Target, a DUF721 domain-containing protein from Pseudomonadota: MQRRHHAIPLQQAAQESPSLSSLMNRVHASSERLNAVRSLIPAALRPNVVAGPIEDNSWCLIVHSNAVAAKLRQLVPSLLAHLNTHGLHVASIRIKVQNR

Starting binder, a nanobody (VHH): QVQLVESGGGVVQPGRSLRLSCAASGFTSPINTMGWYRQAPGKQRELVARIYIVIRTINYADSVKGRFTISRDNSKNTMYLQMNSLKPEDTAVYYCAAYSVDPGDTYTLHWGQGTQVTVSS

Modelled complex:
Amino acid sequence: MQRRHHAIPLQQAAQESPSLSSLMNRVHASSERLNAVRSLIPAALRPNVVAGPIEDNSWCLIVHSNAVAAKLRQLVPSLLAHLNTHGLHVASIRIKVQNR
Amino acid sequence: QVQLVESGGGVVQPGRSLRLSCAASGFTSPINTMGWYRQAPGKQRELVARIYIVIRTINYADSVKGRFTISRDNSKNTMYLQMNSLKPEDTAVYYCAAYSVDPGDTYTLHWGQGTQVTVSS
């Protein structure tokens, strides 16, 4: 029950890296979703789209230029619909541009 | 409250037409994109037609090109799907979808409840 979550249990306080384990779970969840929609992304765009954080059912996609972001925005409706109907639900997708 | 309300579904014979409507209300963020999806029994929900409102671009699934026409009435915040030359393969629940955009490029998908279209001889 998770609670608990709960008050902080002694086991969680003594855990070697509980925050690292939680981060690794979120990285896996994000990568899983990018893999699930990979075929919906044109091959030319795929190297420029990176799975970003997923928190509170909001999924961030990181791209390396405004030009890629513009193309990805047109795909977002398809990406969201696919995930929502294939058991990998996310409430929203956020596009973040990080120049390289 | 965000609402998408579909209407116009029904039972028709092959070769006939139907017009679906989707009325959108309660949105506090701009709607960037609207569309129609459909889901037949035992199949995945699939895109039928989509309007990208700002760039004024329309996309159709290959299976409906030339037969279906999507349109929008800005004054009534209503989207339509004119379905001509209906085939049994078009039998499905049709869903209205709208994508709102918040600051920071955050896209949120909203669905209607769906309206049944049955094409049978």
């Amino acid at each position: 029950m998770q609670r608990r979550h709960h008050a902080i249990p002694l086991q969680q306080a003594a855990q070697e890296s509980p925050s690292l384990s939680s981060l690794m779970n979120r990285v896996h969840a994000s990568s899983e979703r990018l893999n699930a929609v990979r075929s919906l992304i044109p091959a030319a765009l795929r190297p420029n789209v990176v799975a970003g954080p997923i928190e509170d059912n909001s999924w961030c996609l990181i791209v390396h230029s405004n030009a890629v972001a513009a193309k990805l925005r047109q795909l977002v409706p398809s990406l969201l619909a696919h995930l929502n109907t294939h058991g990998l639900h996310v409430a929203s997708i956020r596009i973040k541009v990080q120049n390289r | 409250q965000v609402q998408l309300v579909e209407s116009g579904g029904g039972v028709v014979q092959p070769g006939r037409s139907l017009r679906l409507s989707c009325a959108a209300s309660g949105f506090t963020s701009p709607i960037n994109t609207m569309g129609w999806y459909r889901q037949a029994p035992g199949k995945q929900r699939e895109l039928v037609a989509r309007i990208y409102i700002v760039i004024r671009t329309i996309n159709y699934a290959d299976s409906v090109k030339g037969r279906f026409t999507i349109s929008r009435d800005n004054s009534k915040n209503t989207m339509y799907l004119q379905m001509n030359s209906l085939k049994p393969e078009d039998t499905a629940v049709y869903y209205c979808a709208a994508y709102s955009v918040d600051p920071g490029d955050t896209y949120t998908l909203h669905w209607g409840q769906g309206t049944q279209v049955t094409v049978s001889s």

The site combines a helical stretch of the target, roughly R73 to T85, with the strand from S92 to I95. The binder's CDR3 lies along that strand, where D105 and Y107 form backbone hydrogen bonds with target I95 and I93. Binder T33, R50, Y52 and Y99 surround target P77, while framework residues meet target A81, T85 and H86.

Numbering is sequential along each chain rather than by an antibody scheme. All structures and binding outcomes here are predictions, with no measurements behind them. Each mutant is built on and compared with the baseline, the best design so far.

## Mutant 1: Y107->F

Basically, Y107->F pushes predicted binding downward. Y107 rests against target R73 and V76, whereas the mutant cannot be placed reliably. The missing hydroxyl seems to matter, though the contacts do not show why: the hydrogen bond to target I93 uses the backbone.

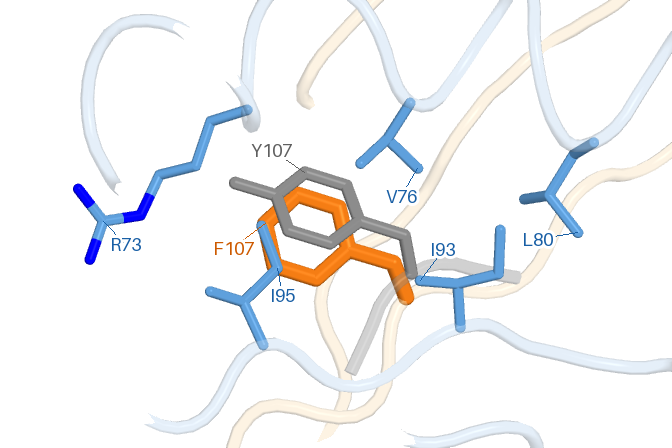
Y107->F overlaid on the baseline pose, with the old side chain gray, the new one orange, and target R73, V76, L80, I93 and I95 blue. The close-ups each come from a single predicted structure, whose polar contacts are dashed; the discussion ignores those that don't recur across predictions.

## Mutant 2: T108->L

When it comes to T108->L, modelled binding gets worse. T108 only grazes target L80, A91 and S92, yet leucine leaves the binding mode uncertain. Threonine's preference for extended backbone may help CDR3 follow the target strand.

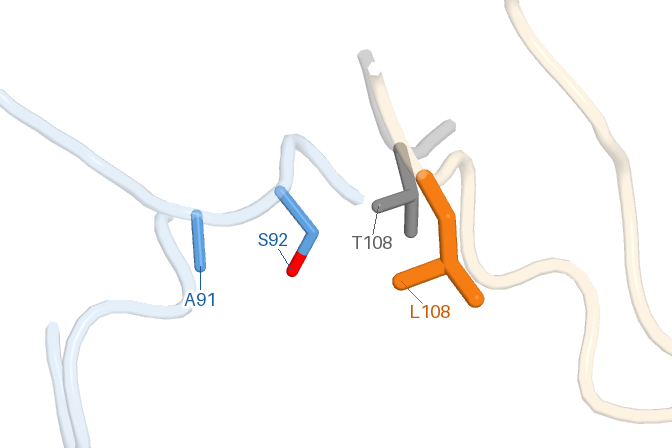
T108->L overlaid on the baseline pose, beside target A91 and S92.

## Mutant 3: Y99->I and Y107->V

With Y99->I and Y107->V, the binder is predicted to hold the target less tightly. Y99 contacts target P77 and L80, and Y107 contacts R73 and V76. No dependable complex emerges without them, and the two effects cannot be separated.

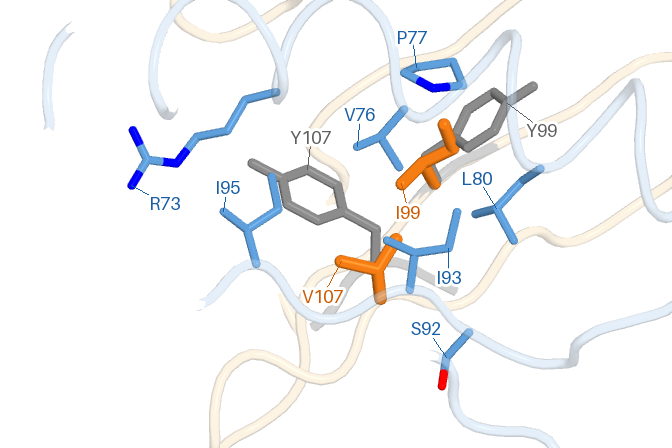
Y99->I and Y107->V overlaid on the baseline pose, near target R73, V76, P77 and L80.

## Mutant 4: Y99->V

The computed consequence of Y99->V for complex formation is a large gain, and this mutant becomes the baseline. Valine still sits against target P77 and L80 but gives up tyrosine's hydrogen bond to the P77 backbone. Elsewhere, binder R50 trades its hydrogen bond to target S78 for packing, and binder D105 stops packing against target I95. A compact nonpolar side chain may fit this hydrophobic patch more comfortably, though the contacts alone do not explain so large a gain.

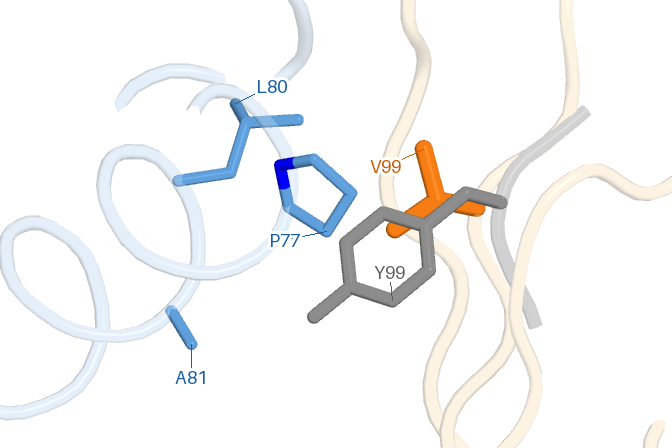
Y99->V beside target P77, L80 and A81.

## Mutant 5: I55->Y

Predicted affinity following I55->Y stays about level with the baseline, which keeps I55. Neither side chain at this CDR2 position makes lasting contact with the target, which probably explains the indifference.

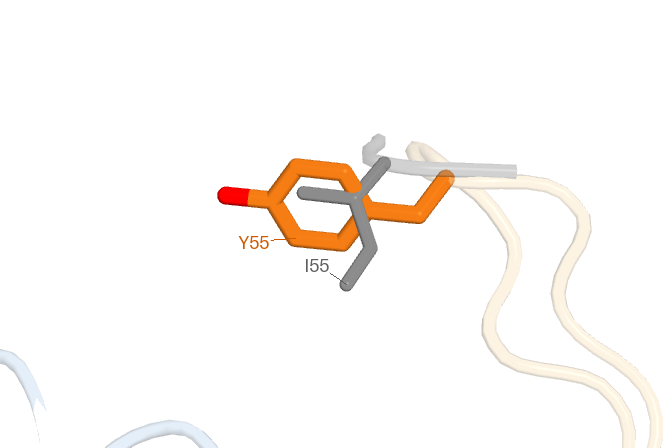
I55->Y, with no target residue near enough to draw.

## Mutant 6: T106->Y

T106->Y pushes expected binding sharply downward. T106, in CDR3, brushes target S92, I93 and R94, and the mutant has no well-defined placement. A bulky ring may disturb the backbone pairing on either side of it.

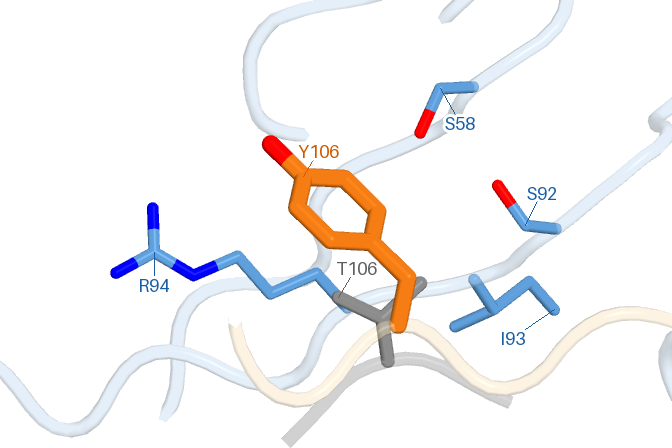
T106->Y near target S58, S92, I93 and R94.

## Mutant 7: D105->M

For D105->M, modelled binding gets much worse. D105 forms a salt bridge with target R73 as well as its backbone bond to I95. Methionine yields no trustworthy pose, plausibly because it offers the arginine no opposite charge.

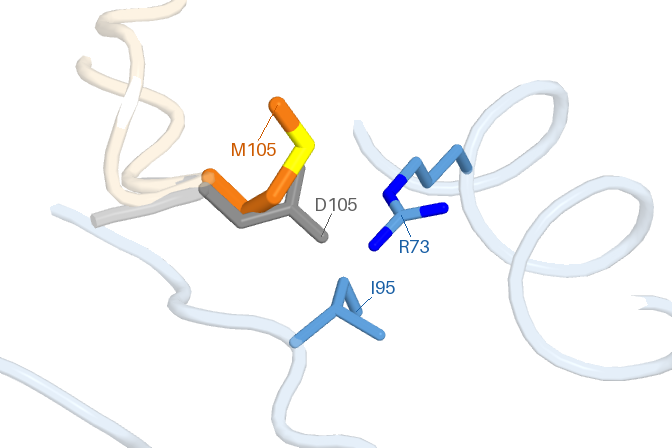
D105->M beside target R73 and I95.

## Mutant 8: V99->Y and T108->W

With V99->Y and T108->W, the binder is expected to bind less tightly. Y99 recovers its hydrogen bond to target P77, and W108 extends threonine's contact with target S92 to A91, but binder L109 loses its backbone bond to A91. Undoing the favorable valine probably contributes; tryptophan's own effect is not isolated.

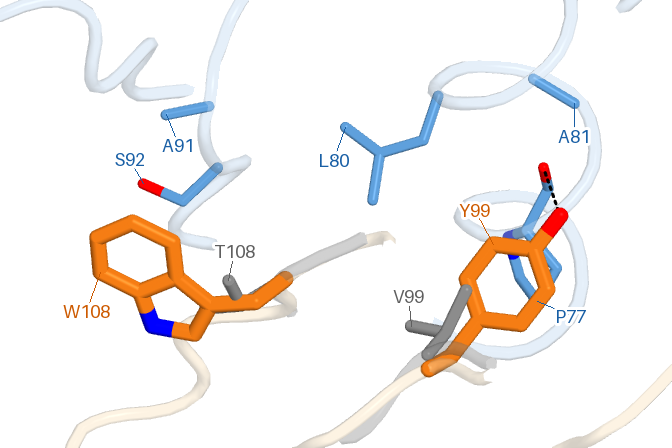
V99->Y and T108->W near target P77, L80, A91 and S92.

## Mutant 9: D105->N and T108->S

The predicted result of D105->N with T108->S is a large loss of binding. Asparagine preserves the backbone bond to target I95 but not the salt bridge to R73, while serine only skims target S92, where threonine packs. Since asparagine is close to aspartate in shape, the lost charge is a likely cause, although S108 may share the blame.

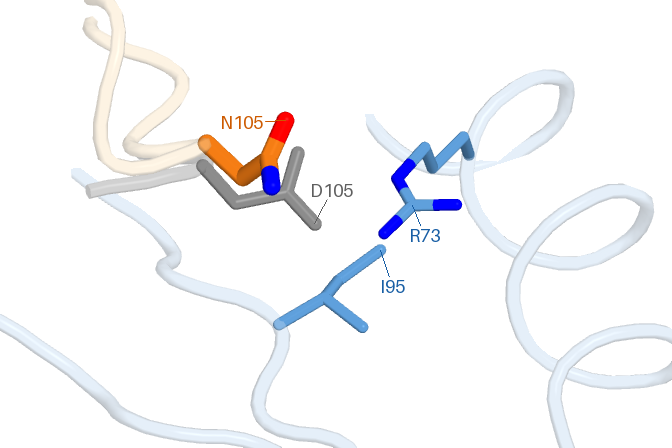
D105->N beside target R73 and I95.

## Mutant 10: T33->L and R50->I

Computed affinity following T33->L and R50->I falls far below the baseline. T33 in CDR1 touches target P77, and R50 in CDR2 touches S78. The mutant finds no convincing position, so one or both nonpolar replacements may fit poorly against this part of the helix.

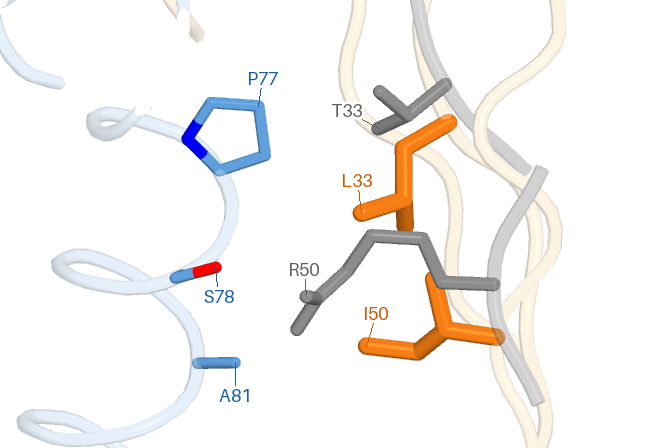
T33->L and R50->I near target P77, S78 and A81.

## Mutant 11: Y52->N and I55->Y

Together, Y52->N and I55->Y push predicted binding upward, and both enter the baseline. Y52 lies against target P77 and hydrogen-bonds to the Q74 backbone. N52 makes no steady contact, but Y55 now reaches target Q74, which I55 does not. Because I55->Y alone changes little, the smaller residue at 52 may make room for the new ring. Y52->N could also help independently.

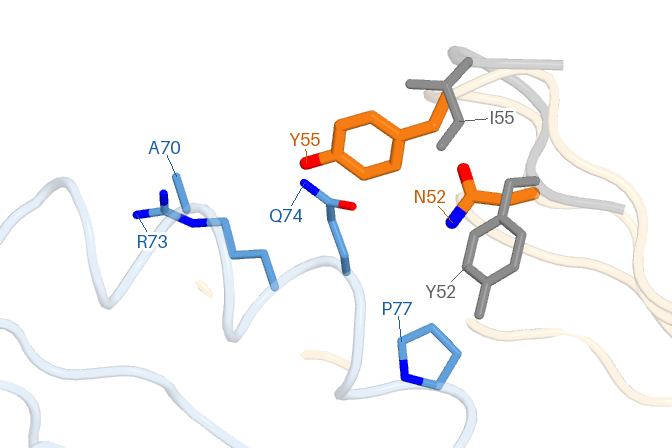
Y52->N and I55->Y near target A70, R73, Q74 and P77.

## Mutant 12: Y107->A

When it comes to Y107->A, modelled binding gets far worse. A methyl group cannot cover target R73 and V76 as the ring does, and the complex becomes uncertain. The backbone's ability to bond with target I93 is apparently not enough.

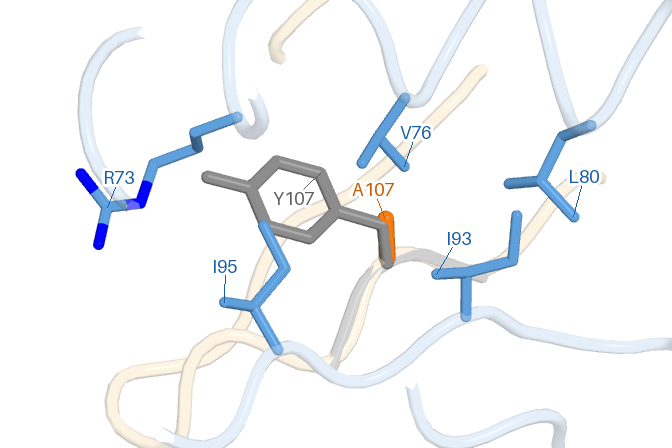
Y107->A among target R73, V76, L80, I93 and I95.

## Mutant 13: Y55->W and Y107->T

With Y55->W and Y107->T, the binder is predicted to bind much less tightly. The two tyrosines cover target Q74, R73 and V76, and no reliable pose remains once they are replaced. Earlier results make position 107 the likelier cause, leaving the effect of W55 unknown.

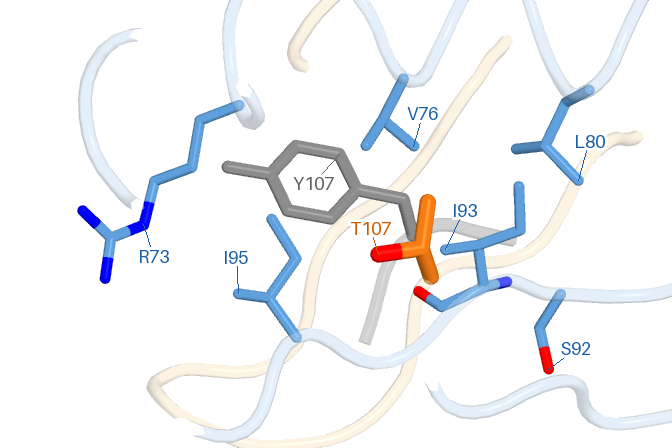
Y107->T overlaid on the baseline pose, near target R73, V76 and I93.

## Mutant 14: D105->Y

D105->Y brings a large loss in computed binding. Tyrosine leans on target R73 and retains the backbone bond to I95, but the salt bridge is gone. Packing against this arginine seems a poor replacement for pairing with its charge.

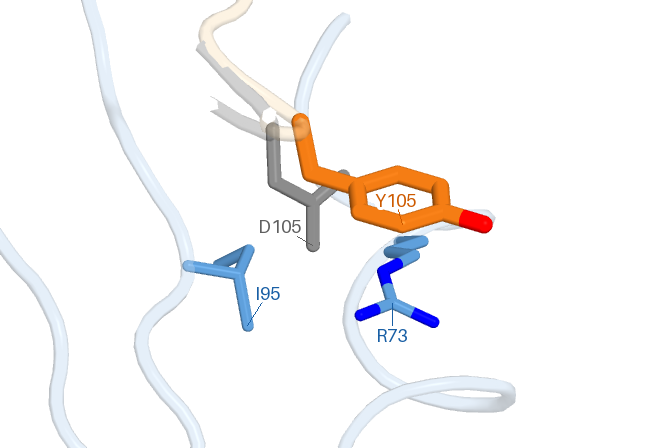
D105->Y beside target R73 and I95.

## Mutant 15: Y107->I and L109->F

Expected affinity following Y107->I and L109->F decreases steeply. In the baseline, Y107 covers target R73 and V76, while L109 nestles against L80 and N84 and bonds to the A91 backbone. The mutant's placement is unresolved, so contacts cannot apportion the loss.

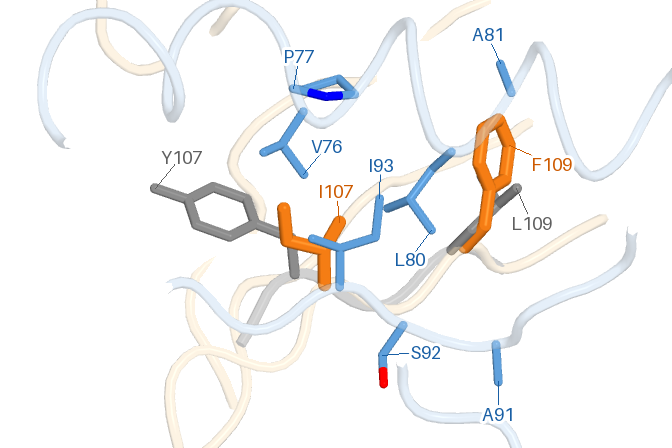
Y107->I and L109->F overlaid on the baseline pose, near target V76, L80, A91 and I93.

## Mutant 16: Y107->I

On its own, Y107->I pushes predicted binding far downward. Isoleucine keeps the contact with target V76 and the backbone bond to I93 but loses R73. The binder also shifts, and its T33 leaves target P77. This substitution suffices for a large loss without L109->F, suggesting that tyrosine helps set the binder's orientation.

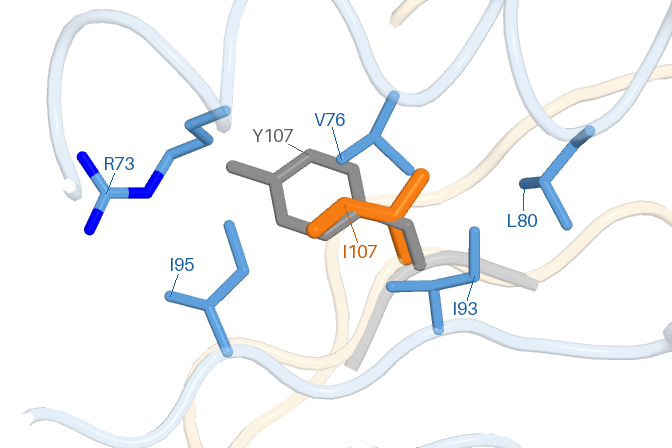
Y107->I among target R73, V76, L80, I93 and I95.

## Mutant 17: S29->D

For S29->D, modelled binding gets better, and the substitution joins the baseline. Neither residue at this CDR1 position steadily touches the target, although binder D105 regains its packing against target I95. The benefit may be indirect, through loop shape or overall charge; the contacts do not settle it.

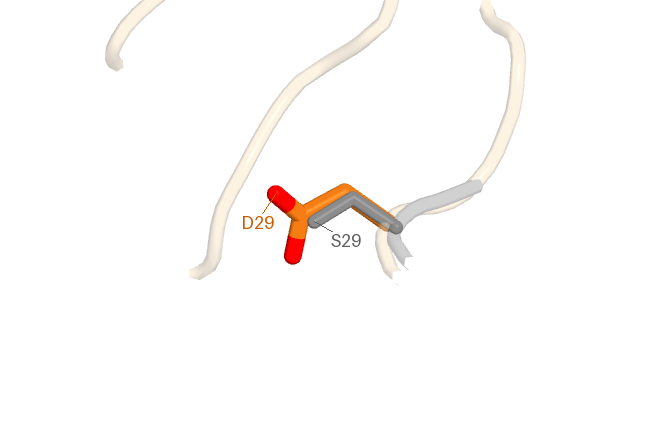
S29->D, with no target residue near enough to draw.

## Mutant 18: D105->F

With D105->F, the binder is expected to bind far less tightly, so the baseline keeps aspartate. Phenylalanine still touches target R73 and holds the backbone bond to I95, but loses the salt bridge and the packing against I95. As with methionine, asparagine and tyrosine, the missing negative charge is the simplest explanation.

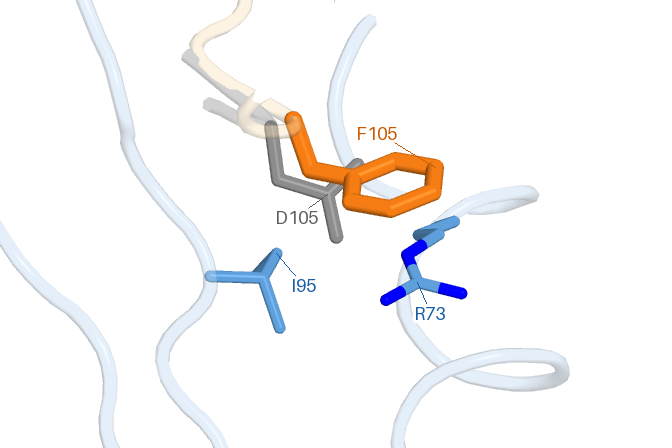
D105->F beside target R73 and I95.

## Overall best design

The best design carries S29->D, Y52->N, I55->Y and Y99->V. Its interface is modelled with confidence, and its predicted binding is far better than that of the start.

Final sequence: QVQLVESGGGVVQPGRSLRLSCAASGFTDPINTMGWYRQAPGKQRELVARINIVYRTINYADSVKGRFTISRDNSKNTMYLQMNSLKPEDTAVYYCAAVSVDPGDTYTLHWGQGTQVTVSS

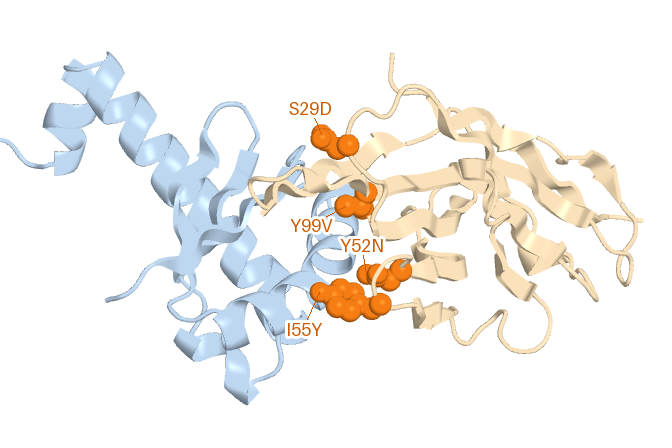
The whole final complex, with the target pale blue, the binder pale orange, and side chains that differ from the start as orange spheres.

## What this target wants

The predictions favor a CDR3 that pairs its backbone with the target, through binder positions 105, 107 and 109 opposite target I95, I93 and A91. Target R73 is best met by both an acidic side chain at 105 and tyrosine at 107, which also covers target V76. Threonines at 106 and 108 and leucine at 109 complete this stretch, although L109 is never varied alone.

Along the helix, the predictions prefer compact valine at binder 99 against target P77, and binder Y55 against target Q74 when accompanied by N52. Binder T33 and R50, tested only as a pair, are best retained. Framework Y37, R45 and W111 gather around target T85 but are untested, and binder D29 is favored without direct contact.

The changes to avoid, on these predictions, are removing the charge at 105, replacing tyrosine at 107 even with phenylalanine, and putting a bulky ring at 106 or leucine at 108.